Design review of a nanobody against Giardia intestinalis Spb1

The starting design was a 118-residue nanobody set against a mostly helical face of a sequence from the Giardia intestinalis rRNA methyltransferase Spb1. All structures and binding outcomes described here were computed predictions, not measurements.

Target sequence: MDFEARNKMSLSAVEKHNATLSTIQERLKNVFPDAKLIKVIDNTPPQSIGKGAHVTLQINCSDFKGLTLIRRHRLVSAVVDDLVESNRIHAISYLLSDK

Starting nanobody: QVQLVESGGGLVQAGGSLRLSCAASGSISGFIAVGWYRQAPGKERELVAAIYISIGKMYYADSVKGRFTISRDNAKNTVYLQMNSLKPEDTAVYYCAAKGADPPGLYWGQGTQVTVSS

Structure prediction before any mutation:
Amino acid sequence: MDFEARNKMSLSAVEKHNATLSTIQERLKNVFPDAKLIKVIDNTPPQSIGKGAHVTLQINCSDFKGLTLIRRHRLVSAVVDDLVESNRIHAISYLLSDK
Amino acid sequence: QVQLVESGGGLVQAGGSLRLSCAASGSISGFIAVGWYRQAPGKERELVAAIYISIGKMYYADSVKGRFTISRDNAKNTVYLQMNSLKPEDTAVYYCAAKGADPPGLYWGQGTQVTVSS
């Protein structure tokens, strides 16, 4: 594999990784339009780029009022389940507040 | 343990309408979310529309906003996708998916073909 082909493969993986982060952000904004904060924190180790994103999803939204912690996690994960099944997301952590 | 069966697909001319149905073998009131995905040949499966049942919120992809409407009938345990003003680029296999509460999991239907001719 020549240097240019290897560089294209590396850039394509980075571009898909960034597209995944953007997709998560846009979906979360769509589902939680009243949220005071939506932040997709990229925790992906550099050596794991291309092997699925590691993200923390931070959301402050009144829609969580009255939901248990487990229900909040399941609600948020439902937004991105297909990305987990397709290996675009490898790991998710949650910072969820009803404020 | 949840089965989802899609129906209502078919061939339609551009500008036409179709209504897809997703019938569940159990109560949809107990689901966290129910949605529609689509996959065209050579493309990744994409989320089209969803109902997030516990908070009463809907998702629509930008490409279908204003044309597609997701709804539910709890008595029939069925979720619908009303598709209006159809375009050739809406051609895909449409899948119903549901996220269950217990056990946690994502359940998929078998898919229904929608073909929009110009």

Numbering runs sequentially along each chain rather than by an antibody scheme, and every mutation was in the binder. The binder's I32 in CDR1 and Y52, I55 and Y59 in CDR2 covered a largely hydrophobic patch around target V31 and L75. Binder K57 paired with target D34 and D63, and framework E44 with target K16 and R88. CDR3 lay along the target's helical stretch from R74 to E85.

The first candidate carried Y52F, at a tyrosine that rested against target V31, A78 and V79. Y52F was predicted to strengthen binding greatly, and this design became the baseline, the best so far and the parent of the next candidate. The phenylalanine kept those contacts and added target L75. This nonpolar site probably suited a ring with no hydroxyl to bury.

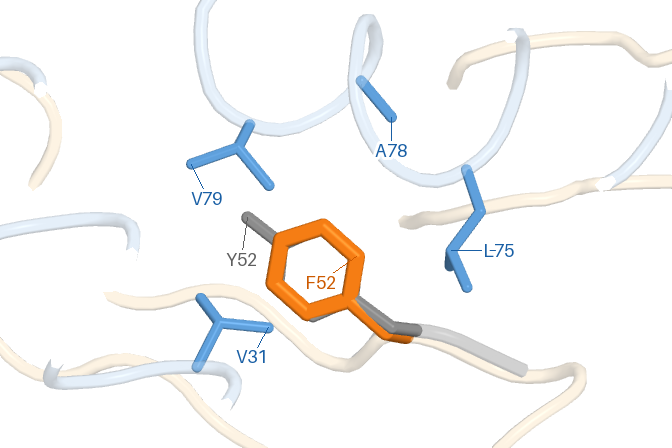
Y52F is shown with the old side chain in gray, the new one in orange, and target V31, L75, A78 and V79 in blue. The close-ups each come from a single predicted structure, whose polar contacts are dashed; the description keeps to bonds found in a majority of the models.

The next candidate combined the reversion F52Y with M58E. Binder F52 sat in the hydrophobic patch, while M58 only grazed target N30 and V31. The pair strongly disfavored predicted binding and was dropped. No reliable pose emerged, so contacts could not explain the loss, though restoring the hydroxyl plausibly contributed.

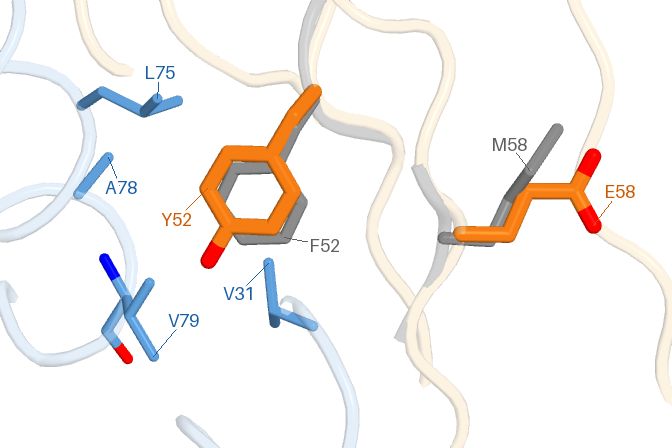
The F52Y and M58E variant is laid onto the earlier pose, beside target V31, L75, A78 and V79.

F52G and Y59H together removed the ring in that patch and replaced a tyrosine lying against target R27, N30 and V31. These mutations reduced the predicted affinity, and the baseline stood. The nanobody took a different pose, in which G52 had no stable contact and H59 touched target P33 and hydrogen-bonded to D34. Losing the phenylalanine may have let the binder shift, but the two effects were not separated.

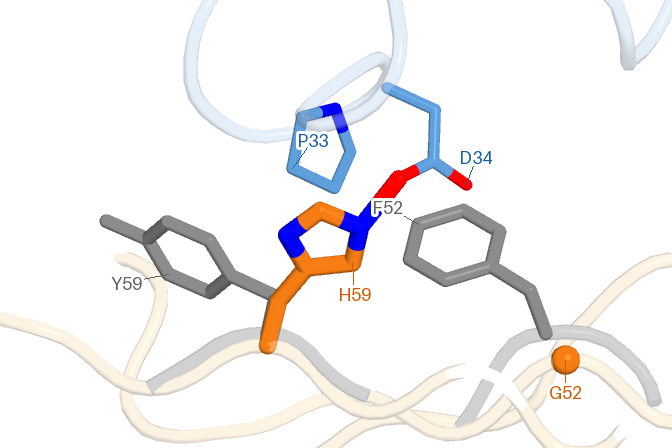
Y59H and F52G appear with target P33 and D34, the old binder laid onto the new pose.

S54N changed a serine that brushed target L75, and came with Y59R at the tyrosine over target R27, N30 and V31. With both introduced, the computed affinity fell sharply, and neither was kept. The binder could not be placed with confidence, so repulsion between the new arginine and target R27 remained only a guess.

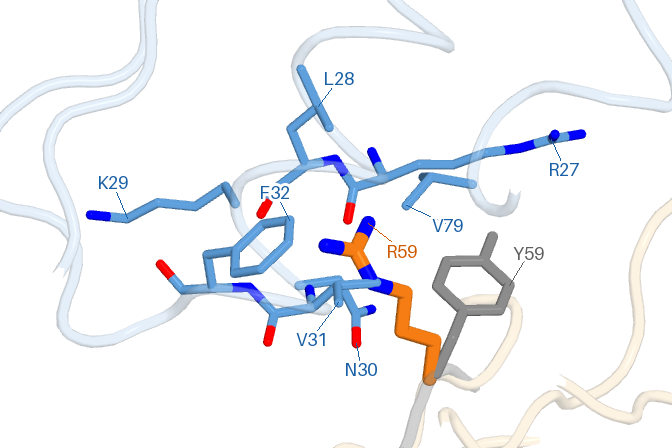
Y59R is laid onto the earlier pose, among target residues including R27, N30 and V31.

I55L altered the branching of a side chain that leaned on target F32 and L75. It left the modelled hold looser than the baseline's and was set aside. The leucine kept only target L75, and binder K57 lost its salt bridge to target D34, although binder Y59 gained a hydrogen bond to target E26. Shape seemed to matter here as well as hydrophobicity.

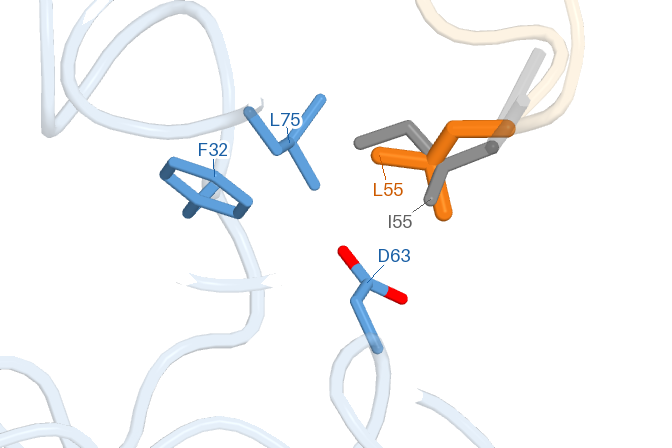
I55L is shown with target F32, D63 and L75.

I55F changed the same isoleucine, alongside L106E at a CDR3 leucine that touched target D81. Together they were predicted to weaken binding greatly, leaving the baseline unchanged. The phenylalanine met target L67 and L75 but not F32, and the glutamate sat near the like charge of target D81. The salt bridge to target D34 and hydrogen bonds to target S77 and E85 disappeared. Poor fit and repulsion could each have contributed.

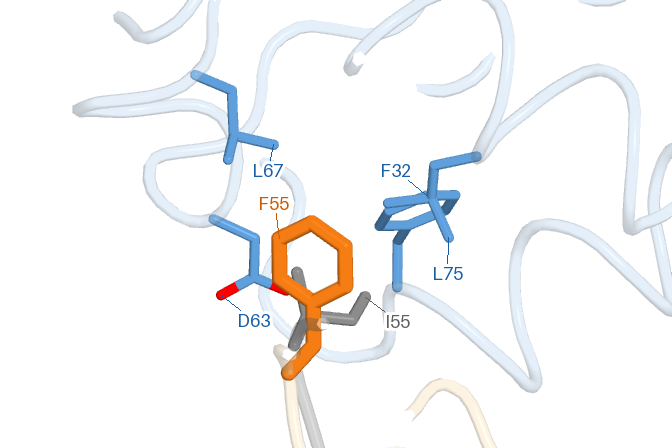
I55F is shown with target F32, D63, L67 and L75.

G100T and A101D changed neighbors in CDR3, where the glycine had no lasting contact and the alanine made a backbone hydrogen bond to target R74. The pair favored predicted binding and entered the baseline. Binder D101 kept that bond and formed salt bridges with target R71 and R74, while binder P104 came against R74. The threonine still made no consistent contact. An acid beside these arginines was the likeliest explanation, though a contribution from T100 could not be excluded.

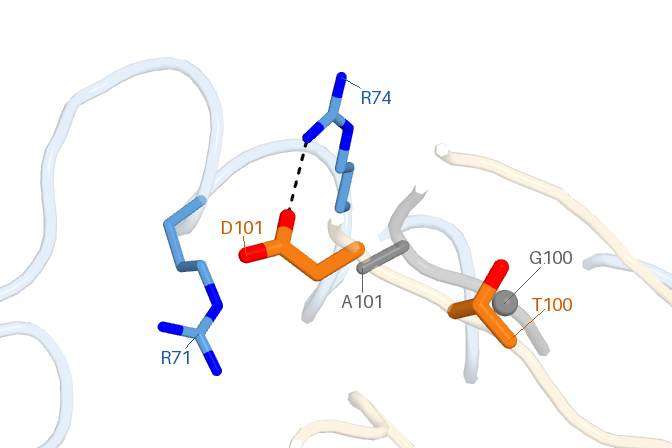
A101D and G100T are shown with target R71 and R74.

I32K and L106K replaced an isoleucine on target R74 and L75 and a leucine on target D81 and E85. The mutations greatly reduced the expected affinity and were discarded. Binder K32 hydrogen-bonded to the backbone of target R74 and touched A78 but left L75, while binder K106 paired with target E85. Salt bridges to target R88 and D34 were lost. The new polar contacts apparently did not repay those losses and the reduced hydrophobic cover.

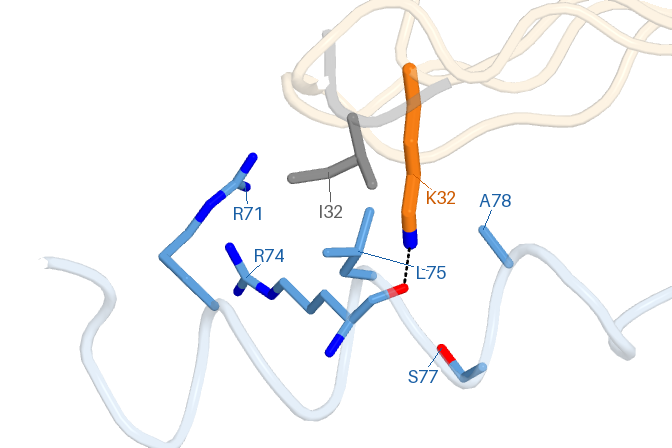
I32K is shown with target R71, R74, L75, S77 and A78.

F52Y was then paired with D101P, changing the ring in the hydrophobic patch and the aspartate that bridged target R71 and R74. With these in place, the predicted affinity fell steeply, and the baseline stayed. The tyrosine touched the same residues as the phenylalanine. The proline kept the backbone hydrogen bond but no salt bridges, and binder K99 lost contact with target R74 and S77. Both the hydroxyl and the missing charge may have been costly.

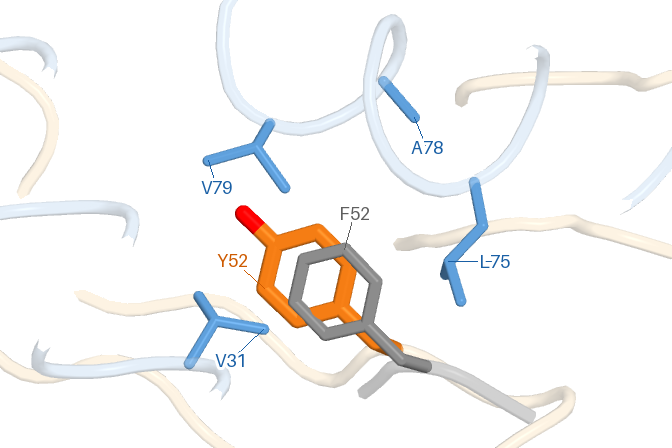
F52Y is shown with target V31, L75, A78 and V79.

F52G alone removed the side chain that lay on target V31, L75, A78 and V79. It left the modelled hold far looser and was not retained. There was no dependable pose to inspect, but the result suggested that the ring anchored the interface.

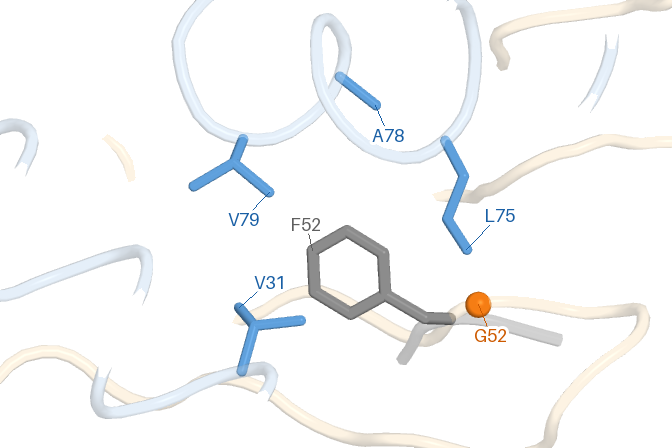
F52G is laid onto the earlier pose, beside target V31, L75, A78 and V79.

F52Y and D101A restored the starting residues at the hydrophobic patch and beside target R71 and R74. They were predicted to weaken binding considerably, and both were dropped. The tyrosine again matched the phenylalanine's contacts, but the alanine scarcely reached the arginines, and binder Y60 lost a backbone hydrogen bond to target N30. Since tyrosine could also reach target L75, its drawback more likely lay in polarity than in reach.

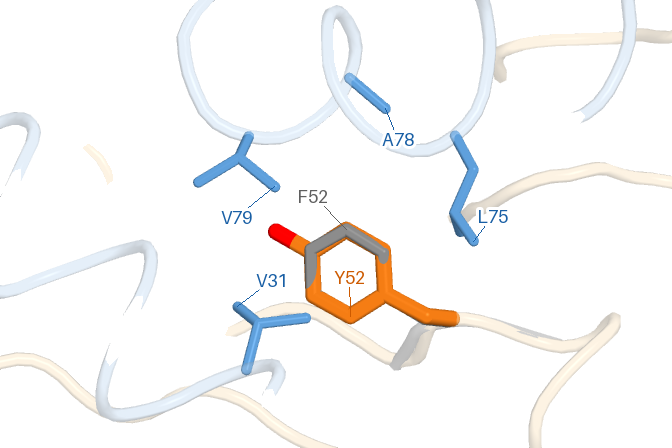
F52Y appears against target V31, L75, A78 and V79.

K57M and Y59N replaced the lysine paired with target D34 and D63 and the tyrosine that covered target R27, N30 and V31 and, in this baseline, hydrogen-bonded to E26. The combination strongly disfavored computed binding and was left behind. The methionine touched target V31 and P33, while the asparagine met target R27 and V31 and hydrogen-bonded to N30. Binder F52 slipped off target L75, and the links from binder E44 to target R88 and binder Y60 to target N30 were lost. Giving up both a charge and a ring probably unsettled the wider interface.

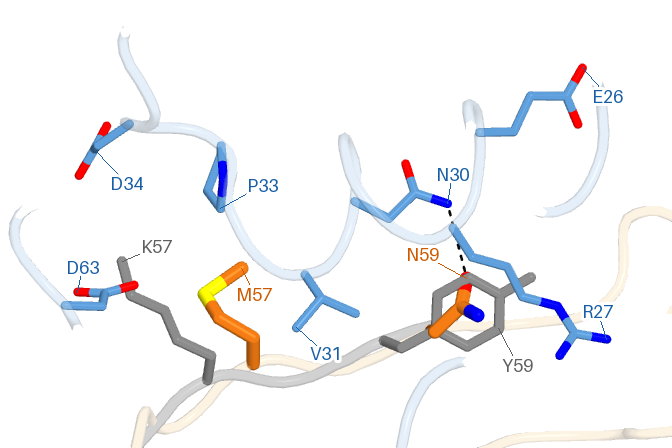
Y59N and K57M are shown with target residues including E26, R27, N30, D34 and D63.

Y59T changed only that tyrosine, which spanned target E26, R27, N30 and V31. The mutation greatly reduced the predicted affinity, so Y59 stayed. The threonine reached only target V31, and binder Y60 again lost its bond to target N30. A short side chain seemed unable to cover this broad surface.

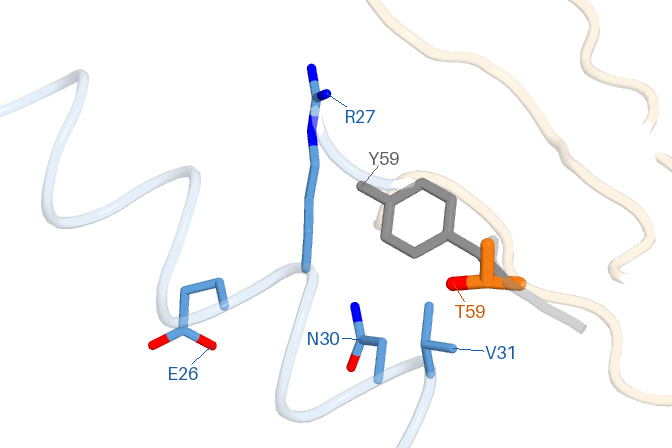
Y59T is shown with target E26, R27, N30 and V31.

I55G removed a side chain that now contacted target F32, D63 and L75. It left the expected hold much looser than the baseline's and was rejected. The glycine made no persistent contact, and binder K57 lost its bridge to target D34, as it had with leucine or phenylalanine here. Isoleucine may have both filled the site and positioned the neighboring charge.

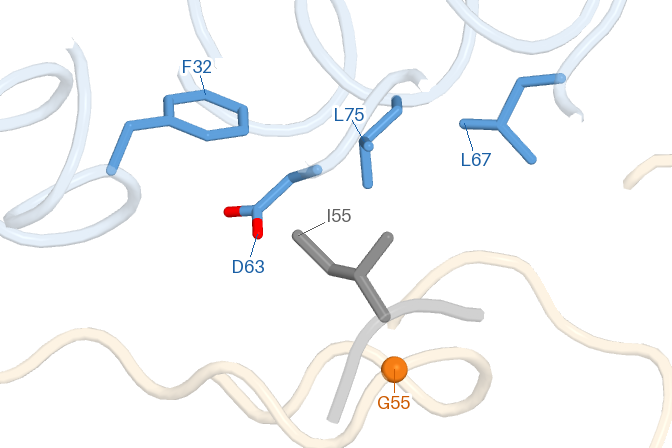
I55G is shown with target F32, D63, L67 and L75.

F52V put a smaller hydrophobic residue in place of the ring on target V31, L75, A78 and V79. It was predicted to weaken binding greatly, and F52 was kept. The valine touched only target L75, and binder Y60 lost its bond to target N30. The patch appeared to need a ring's bulk as well as nonpolar character.

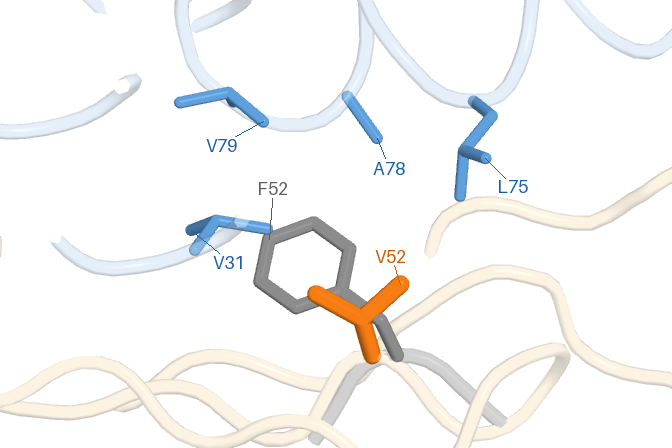
F52V is shown with target V31, L75, A78 and V79.

S54A and K57R changed the serine that skimmed target R71 and L75 and the lysine paired with target D34 and D63. The pair favored predicted binding and became the baseline. The alanine only grazed target R71, while the arginine kept the salt bridges and added contact with target P33. Binder L47 and T100 gained backbone hydrogen bonds to target D82 and R74, respectively. However, binder D101 lost its salt bridge and backbone bond to target R74, and binder K99 came near that arginine's like charge. The broader charged group of R57 may have fitted the acidic site better, but neither mutation was tested alone.

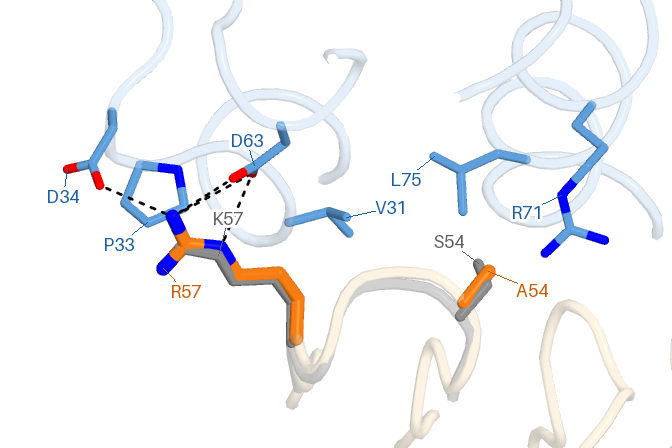
K57R and S54A are shown with target V31, P33, D34, D63, R71 and L75.

That candidate was the best overall. It carried Y52F, S54A, K57R, G100T and A101D, had a confidently modelled interface, and was predicted to bind far better than the starting design.

Final nanobody: QVQLVESGGGLVQAGGSLRLSCAASGSISGFIAVGWYRQAPGKERELVAAIFIAIGRMYYADSVKGRFTISRDNAKNTVYLQMNSLKPEDTAVYYCAAKTDDPPGLYWGQGTQVTVSS

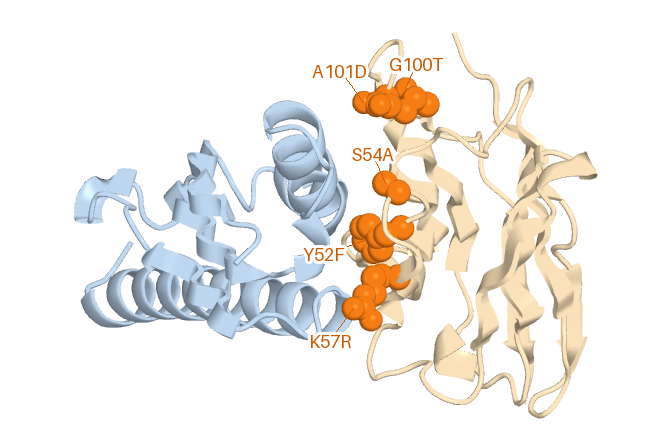
The whole final complex is shown with the target in pale blue, the binder in pale orange, and side chains that differ from the start as orange spheres.

For this target, the predictions favored an interface carried by CDR2: phenylalanine at binder position 52 on target V31, L75, A78 and V79, isoleucine at 55 against target F32 and L75, and tyrosine at 59 across target R27, N30 and V31. Around that core they favored complementary charges, with a basic residue at binder 57 facing target D34 and D63 and aspartate at binder 101 near target R71, although these preferences rested on paired mutations. They argued against a hydroxyl or a small residue at binder 52, reshaping or removing the side chain at 55, and shortening the one at 59. Less certainly, because those mutations also came in pairs, they favored keeping binder I32 and L106 hydrophobic and avoiding charges there.